Designing a nanobody against a DnaA N-terminal domain-containing protein

The target is a DnaA N-terminal domain-containing protein from Actinomycetota: MELQEIRNRWNEVLDAVLEVDRVSWLSFFDARLAEFDGTVLTLDFSDARKLSSSHEFSQVRINQHQILTQAIYKVFNIEVRIAEQ

The starting nanobody, numbered sequentially along its chain: EVQLVESGGGLVQPGGSLRLSCTTSTSSFGRMLLGWYRQAPGKQRELVASIAPGSYAVYADSMKGRFTISRDNARNTVFLEMNNLTTEDTAVYYCNAKVYGWNGELEDYWGQGTQVTVSS

This is the structural model for those sequences.
């Protein structure tokens, strides 16, 4: 699975996150999908900070990552880990 | 191309209230992160409030319960109710919308702004 395939359906992932936790949706909404090596999906929050102030949720809790990985599993049926840069 | 049209600005006395509206013509409204920003002369643009699709709202600390953001997905409209206005609230208020597009990239749209002037 390639990174662009994840990007093309990212709205479905975000919809699944929103169904579980609205705070987590906001935490990940401003992220750019930077890299995917087949196991680790890397999120980049630099553009969100550059384009918009004050929306930054600089604290991402372990529970929020679990919500995101479960949403990705629901959409793509793959297990990934989340990294932030 | 998404167009955002602000309205409801104007001149108001201190202590008064205004309701700003921002309407868009896109079917993507329900997935948008919507927000109001403001910029006073000589200052940086700052977040006033934002609201997620599930109506989860976030406010800048300086607004302290005086402002309320809401959205009407049926009318593709986001609102900002501003109460107990002071001269420090004088600024151009901008509507903002963010959404992931068909190519998976984050799209960021701004309105042209509506002037709010608080003066006696």
């Amino acid at each position: 699975m390639e990174l662009q395939e994840i990007r093309n359906r990212w709205n479905e992932v975000l919809d699944a996150v929103l169904e579980v936790d609205r705070v987590s949706w906001l935490s990940f909404f401003d992220a750019r999908l930077a890299e995917f090596d087949g196991t680790v999906l890397t999120l980049d929050f630099s553009d969100a900070r550059k384009l918009s102030s004050s929306h930054e949720f600089s604290q991402v809790r372990i529970n929020q990552h679990q919500i995101l990985t479960q949403a990705i599993y629901k959409v793509f049926n793959i297990e990934v880990r989340i990294a932030e840069q | 191309e998404v167009q955002l049209v602000e309205s409801g600005g104007g001149l108001v006395q201190p202590g008064g209230s205004l309701r700003l509206s921002c309407t868009t013509s896109t079917s993507s409204f329900g997935r948008m992160l919507l927000g109001w920003y403001r910029q006073a002369p000589g200052k940086q643009r700052e977040l006033v409030a934002s609201i997620a699709p599930g109506s989860y709202a976030v406010y800048a600390d300086s607004m302290k319960g005086r402002f309320t953001i809401s959205r009407d997905n049926a009318r593709n409209t986001v609102f900002l109710e501003m109460n107990n206005l002071t001269t420090e609230d004088t600024a151009v208020y901008y509507c903002n919308a963010k959404v992931y597009g068909w190519n998976g990239e984050l799209e960021d749209y701004w309105g042209q702004g509506t002037q709010v002037t608080v003066s006696s």

The structures and binding effects described here are inferred by computation, not observed in experiments.

What happens when the binder takes P53T in CDR2, with V99T and D108E in CDR3?

Prediction: The variant underperforms the starting design in silico and cannot be placed reliably on the target. Binder Pro53 rests against target Trp25, whereas Val99 only grazes the target and Asp108 makes no lasting contact. Losing proline's rigid, nonpolar ring is a plausible cause, though it is not isolated. The start remains the incumbent, the best design so far.

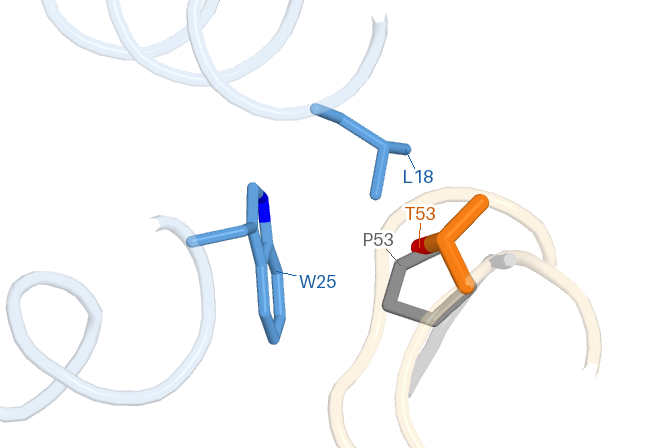
P53T near target Leu18 and Trp25, overlaid on the earlier pose, with the old side chain gray, the new one orange and target residues blue. These views use one predicted model apiece and draw its polar contacts as dashes; a bond that most other predictions lack is treated as absent in the text.

How does Y56N in CDR2 fare alone?

Prediction: It is expected to hurt, and no dependable pose emerges. Binder Tyr56 lies against target Arg22, Val23 and Leu26. Asparagine is short and polar, so it probably covers this largely nonpolar patch poorly. The mutation is dropped.

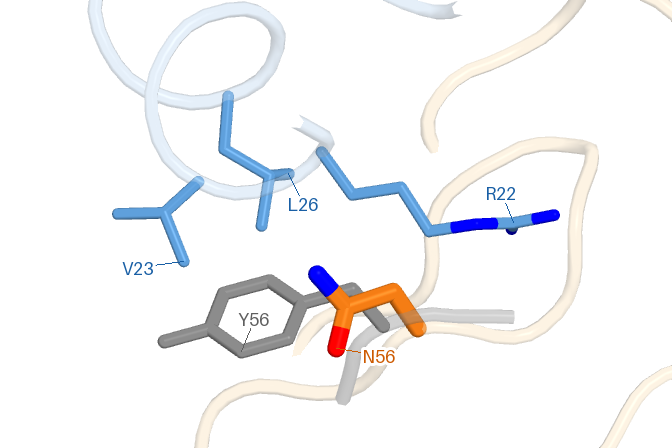
Y56N with target Arg22, Val23 and Leu26.

What if Y56N comes with R31Y in CDR1, and G104L and E105V in CDR3?

Prediction: This set is also computed to be unfavorable, with the binding mode again uncertain. Binder Arg31 leans on target Asn11, Gly104 brushes target Arg7, and Glu105 has no regular partner. Y56N could explain the result by itself, so the other mutations are hard to judge. None is kept.

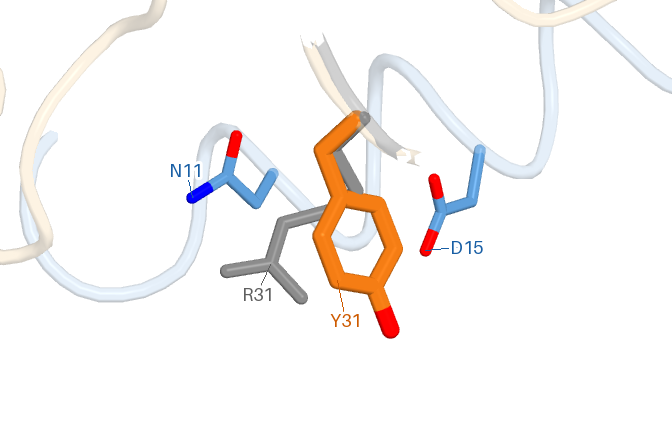
R31Y near target Asn11 and Asp15, overlaid on the earlier pose.

What comes of S50E in CDR2, with K98N and L106I in CDR3?

Prediction: The trio outperforms the incumbent in silico and replaces it. The binder shifts on the target. Its Glu50 meets target Lys50, where serine only skimmed target His55. Asn98 keeps the lysine's contact with target Phe29 and adds a hydrogen bond to target Arg49, while Ile106 touches target Asp30 as well as Phe29.

Elsewhere, binder Glu105 gains a salt bridge to target Arg32, although binder Tyr100 loses its packing and hydrogen bond with Phe29. Removing a positive charge and adding a negative one may suit this basic stretch of the target, but no single mutation can take the credit.

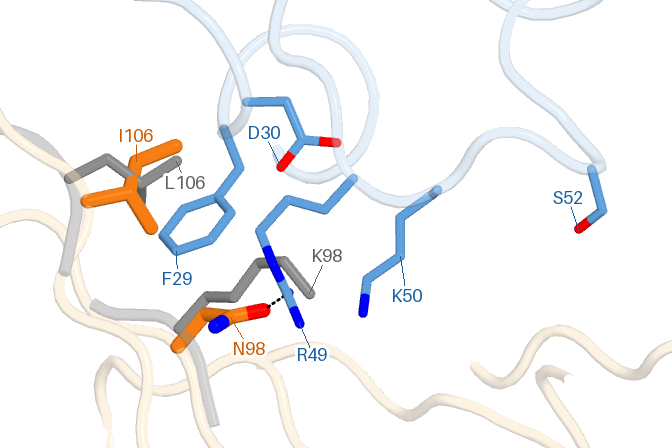
K98N and L106I with target Phe29, Asp30, Arg49, Lys50 and Ser52.

Building on that design, what do P53L, Y56E, V99L and D108G do?

Prediction: They are expected to hurt greatly, leaving no trustworthy pose, and are discarded. In the incumbent, binder Pro53 sits against target Leu18 and Trp25, and Tyr56 still covers target Arg22, Val23 and Leu26. Glutamate might seem a partner for Arg22, but it would bring charge beside two hydrophobic residues. Both CDR2 contacts change at once, so either could be responsible.

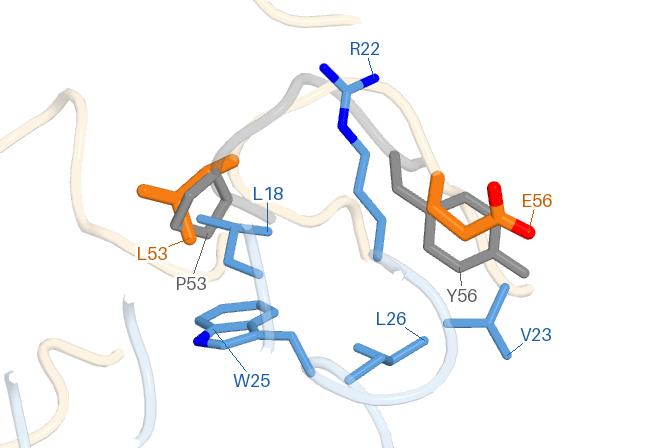
Y56E and P53L with target Leu18, Arg22, Val23, Trp25 and Leu26.

What does lengthening one side chain by a methylene, N98Q, do?

Prediction: It is computed to be strongly favorable, and this variant becomes the incumbent. Binder Gln98 stays on target Phe29 but gives up the hydrogen bond to target Arg49. Binder Tyr100 recovers its packing on Phe29 and its bond to that residue's backbone, and adds a hydrogen bond to target Arg32. The binder's Glu105 salt bridge and Ile106 contact with target Asp30 disappear.

The longer amide apparently lets Tyr100 seat better, which seems to outweigh the losses. A mutation can matter through its neighbors.

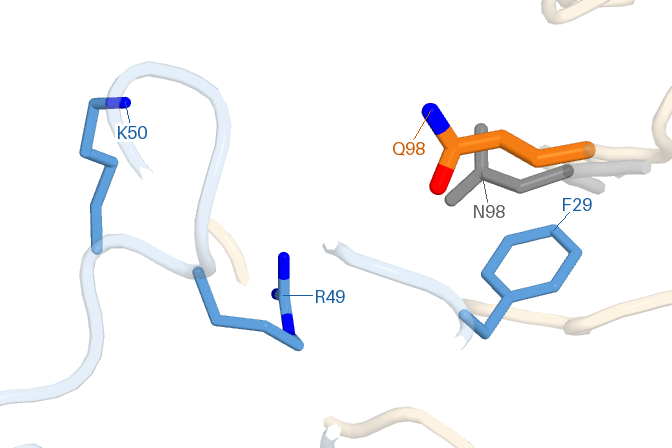
N98Q with target Phe29, Arg49 and Lys50.

How do P53E, G54L, V99I and Y100H perform together?

Prediction: They underperform badly in silico, with no settled placement, and the incumbent stays. Binder Gly54 hydrogen-bonds through its backbone to target Arg22, and leucine may restrict that loop's shape. Glutamate replaces the nonpolar Pro53, and histidine offers less surface than Tyr100 to target Trp10, Leu14 and Phe29. Any of these could contribute.

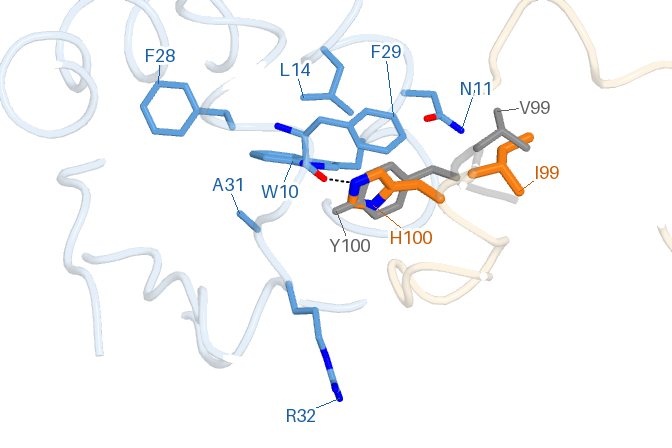
Y100H and V99I with target Trp10, Asn11, Leu14, Phe28, Phe29, Ala31 and Arg32.

What about P53W, Y56Q and I106S?

Prediction: A large unfavorable effect is computed, and the pose becomes unreliable. Tryptophan may be too bulky for proline's place beside target Leu18 and Trp25. Glutamine and serine put polar groups where the binder covered target Val23, Leu26 and Phe29. The set is rejected.

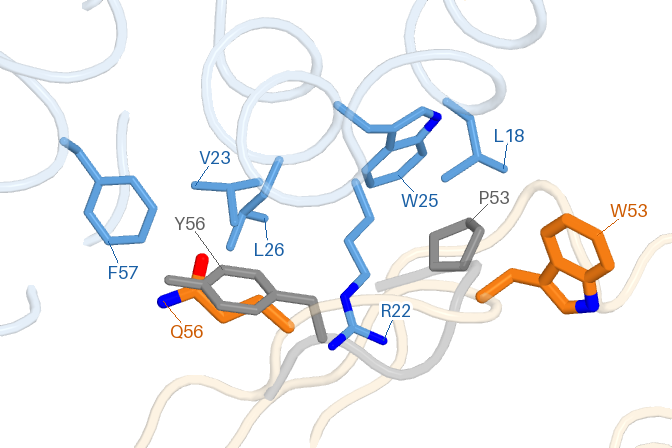
Y56Q and P53W near target Leu18, Arg22, Val23, Trp25, Leu26 and Phe57, overlaid on the earlier pose.

What follows from E50S, S55D, Q98L and Y100R?

Prediction: These are expected to hurt substantially and are not adopted. Binder Arg100 retains the backbone-mediated hydrogen bonds and still lies on target Trp10 and Phe29, but loses target Leu14 and the bond to target Arg32. A flexible, charged chain is probably a poor substitute for the ring. Binder Leu98 touches target Phe29 and Arg49, while positions 50 and 55 remain marginal. Their separate effects are unknown.

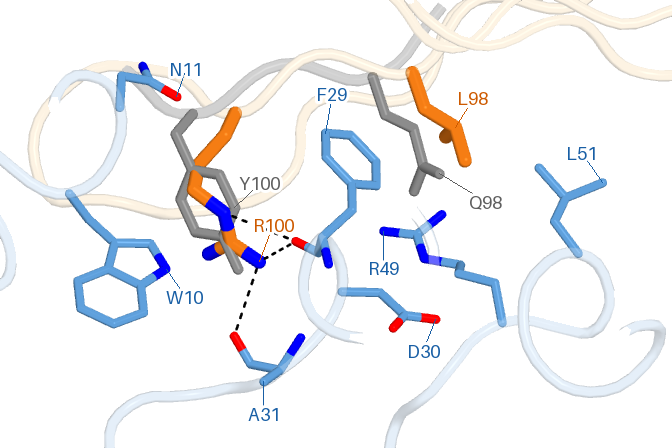
Y100R and Q98L with target Trp10, Asn11, Phe29, Asp30, Ala31, Arg49 and Leu51.

And E50S combined with Y56L, N103G and I106L?

Prediction: The variant falls far below the incumbent in silico and is set aside. Both new leucines preserve their predecessors' contacts. However, binder Gly103 lacks the backbone hydrogen bond that Asn103 made to target Gln4, and binder Tyr100 loses its bond to target Arg32. Those losses may matter, as may removing the charge at binder position 50.

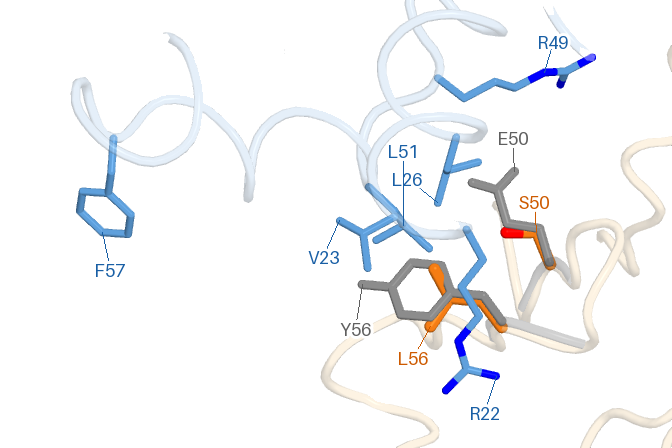
Y56L and E50S with target Arg22, Val23, Leu26, Arg49, Leu51 and Phe57.

What is the effect of P53R, Y56R, Y100W and G104F?

Prediction: It is computed to be very unfavorable, and no credible pose is found. Two arginines bring positive charge toward nonpolar surface and target Arg22. Tryptophan and phenylalanine may crowd CDR3 against the target around Arg7 and Trp10. These explanations are tentative, and nothing carries forward.

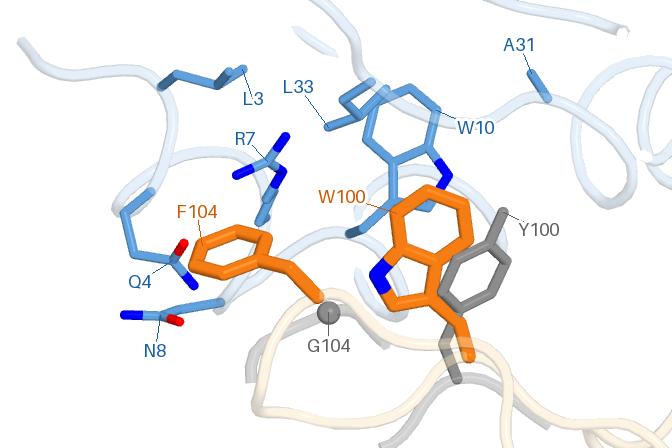
Y100W and G104F near target Leu3, Gln4, Arg7, Asn8, Trp10, Ala31 and Leu33, overlaid on the earlier pose.

How does the binder respond to P53K, Y56F and G104Q?

Prediction: It underperforms by a wide margin in silico, without a well-defined pose, so the incumbent holds. Y56F removes only a hydroxyl. Suspicion falls more on lysine replacing proline against target Leu18 and Trp25, or on glutamine limiting the flexibility that Gly104 gives CDR3.

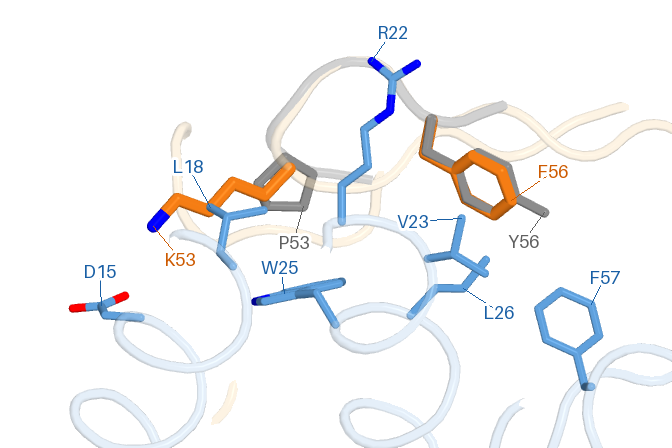
Y56F and P53K near target Asp15, Leu18, Arg22, Val23, Trp25, Leu26 and Phe57, overlaid on the earlier pose.

What do L33Y in CDR1, Y59F in CDR2, Y100I and I106T bring?

Prediction: They are expected to hurt considerably, and the binder's placement is uncertain. Binder Leu33 nestles against target Trp25, Leu26 and Phe29, where tyrosine may not fit. Binder positions 100 and 106 also border Phe29, so three of its partners change together. Binder Tyr59 only skims target Leu51. All four mutations are dropped.

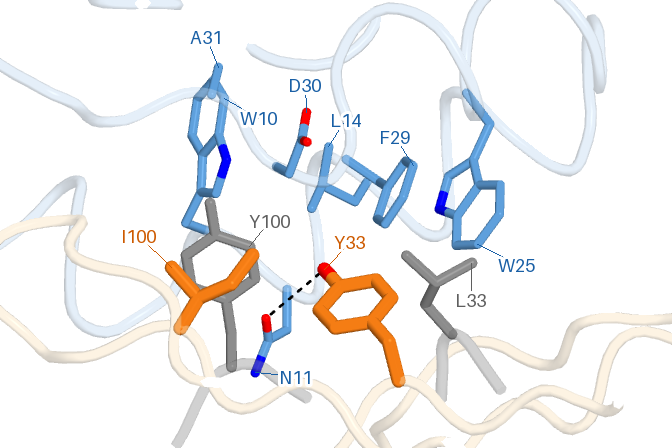
Y100I and L33Y with target Trp10, Asn11, Leu14, Trp25, Phe29, Asp30 and Ala31.

Where do P53W, Y59W, Q98N and I106S lead?

Prediction: The combination is computed to be markedly unfavorable, lacks a reliable pose and is not retained. Q98N undoes the mutation that proved favorable alone. P53W and I106S again alter the binder's packing against target Trp25 and Phe29, so little can be said about Y59W.

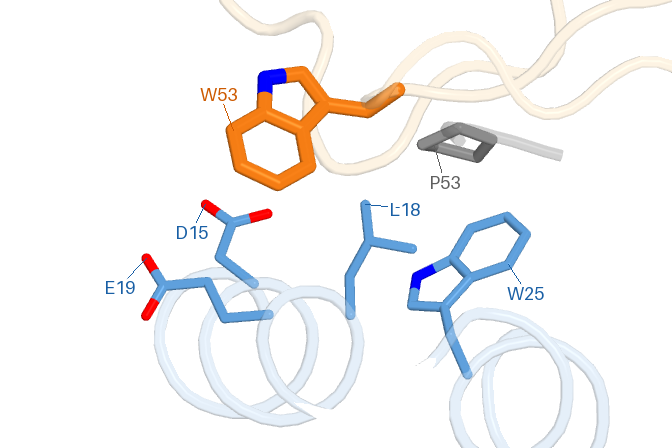
P53W with target Asp15, Leu18, Glu19 and Trp25.

What if Y56L and I106L are joined by W102S and E105D in CDR3?

Prediction: This variant outperforms the incumbent in silico and takes its place. Binder Asp105 forms a salt bridge with target Arg7, where glutamate had no steady partner. Ser102, like the tryptophan before it, only grazes target Asn8. Leu56 still covers target Arg22, Val23 and Leu26, and Leu106 stays on target Phe29.

The salt bridge is a plausible source of the gain, though it is not isolated. Both leucines also appeared in a much poorer variant, which shows how much an outcome depends on the accompanying mutations.

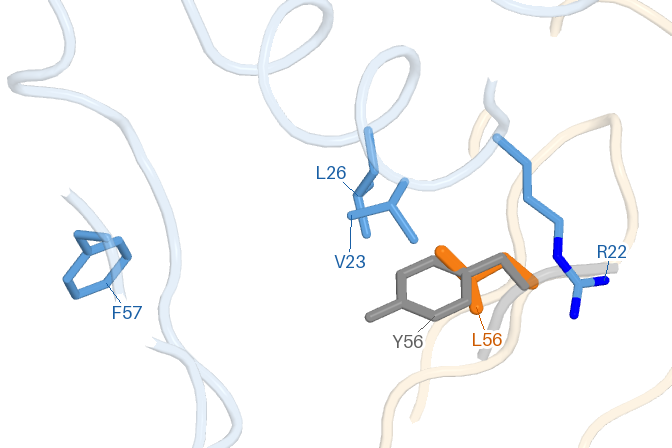
Y56L with target Arg22, Val23, Leu26 and Phe57.

How do V58M in CDR2, Y100H and G101L compare with that design?

Prediction: They are expected to hurt and are left out. Binder Met58 adds target Leu26 to valine's contact with target Leu51, and binder Leu106 reaches target Asp30. Leu101, like glycine, only brushes target Asn11. His100 keeps its packing partners but loses the hydrogen bonds to target Arg32 and the Ala31 backbone, which may outweigh the added packing.

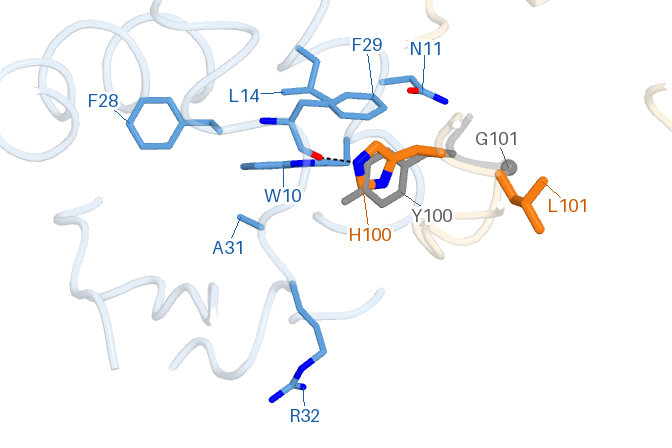
Y100H and G101L with target Trp10, Asn11, Leu14, Phe28, Phe29, Ala31 and Arg32.

What does S55Y in CDR2 do alone?

Prediction: It is computed to be roughly neutral, and the incumbent stays. Both side chains make only glancing contact with target Arg22, so the ring apparently finds little to engage.

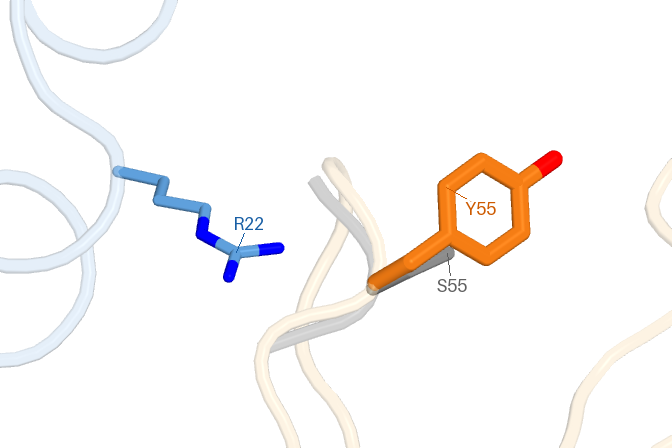
S55Y with target Arg22.

The best design overall comes from step 15. It carries S50E, Y56L, K98Q, W102S and E105D, with Leu106 restored, and far outperforms the start in silico with a confidently modelled interface: EVQLVESGGGLVQPGGSLRLSCTTSTSSFGRMLLGWYRQAPGKQRELVAEIAPGSLAVYADSMKGRFTISRDNARNTVFLEMNNLTTEDTAVYYCNAQVYGSNGDLEDYWGQGTQVTVSS

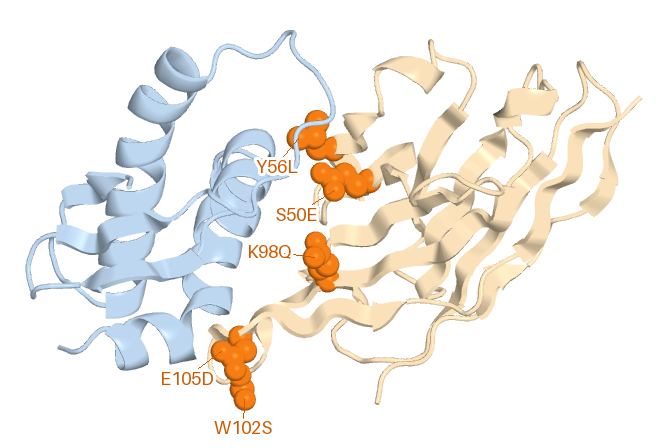
The final complex, with the target pale blue, the binder pale orange and side chains that differ from the start as orange spheres.

The predictions favor a binder that covers this target's exposed hydrophobic residues. Tyrosine at binder position 100 packs against target Trp10, Leu14 and Phe29 and hydrogen-bonds to Asn11, Arg32 and the backbone of Phe29 and Ala31. Around Phe29, the favored binder residues are Leu33, leucine or isoleucine at 106, and Gln98, whose advantage over asparagine is the clearest single gain.

In CDR2, the predictions favor Pro53 against target Leu18 and Trp25, Gly54 bonding to target Arg22, and leucine or tyrosine at 56 over target Val23 and Leu26. Binder Glu50 and Val58 lie against target Leu51. At the edges, the best design pairs its Asp105 with target Arg7 and its Arg31 with target Asp15, and keeps the backbone bond from its Asn103 to target Gln4. Binder position 55 accepts serine or tyrosine.

The predictions argue against asparagine at binder position 56, and probably other strongly polar or charged side chains there. They also discourage replacing Pro53 or Tyr100: every variant that does so underperforms in silico, although always alongside other mutations.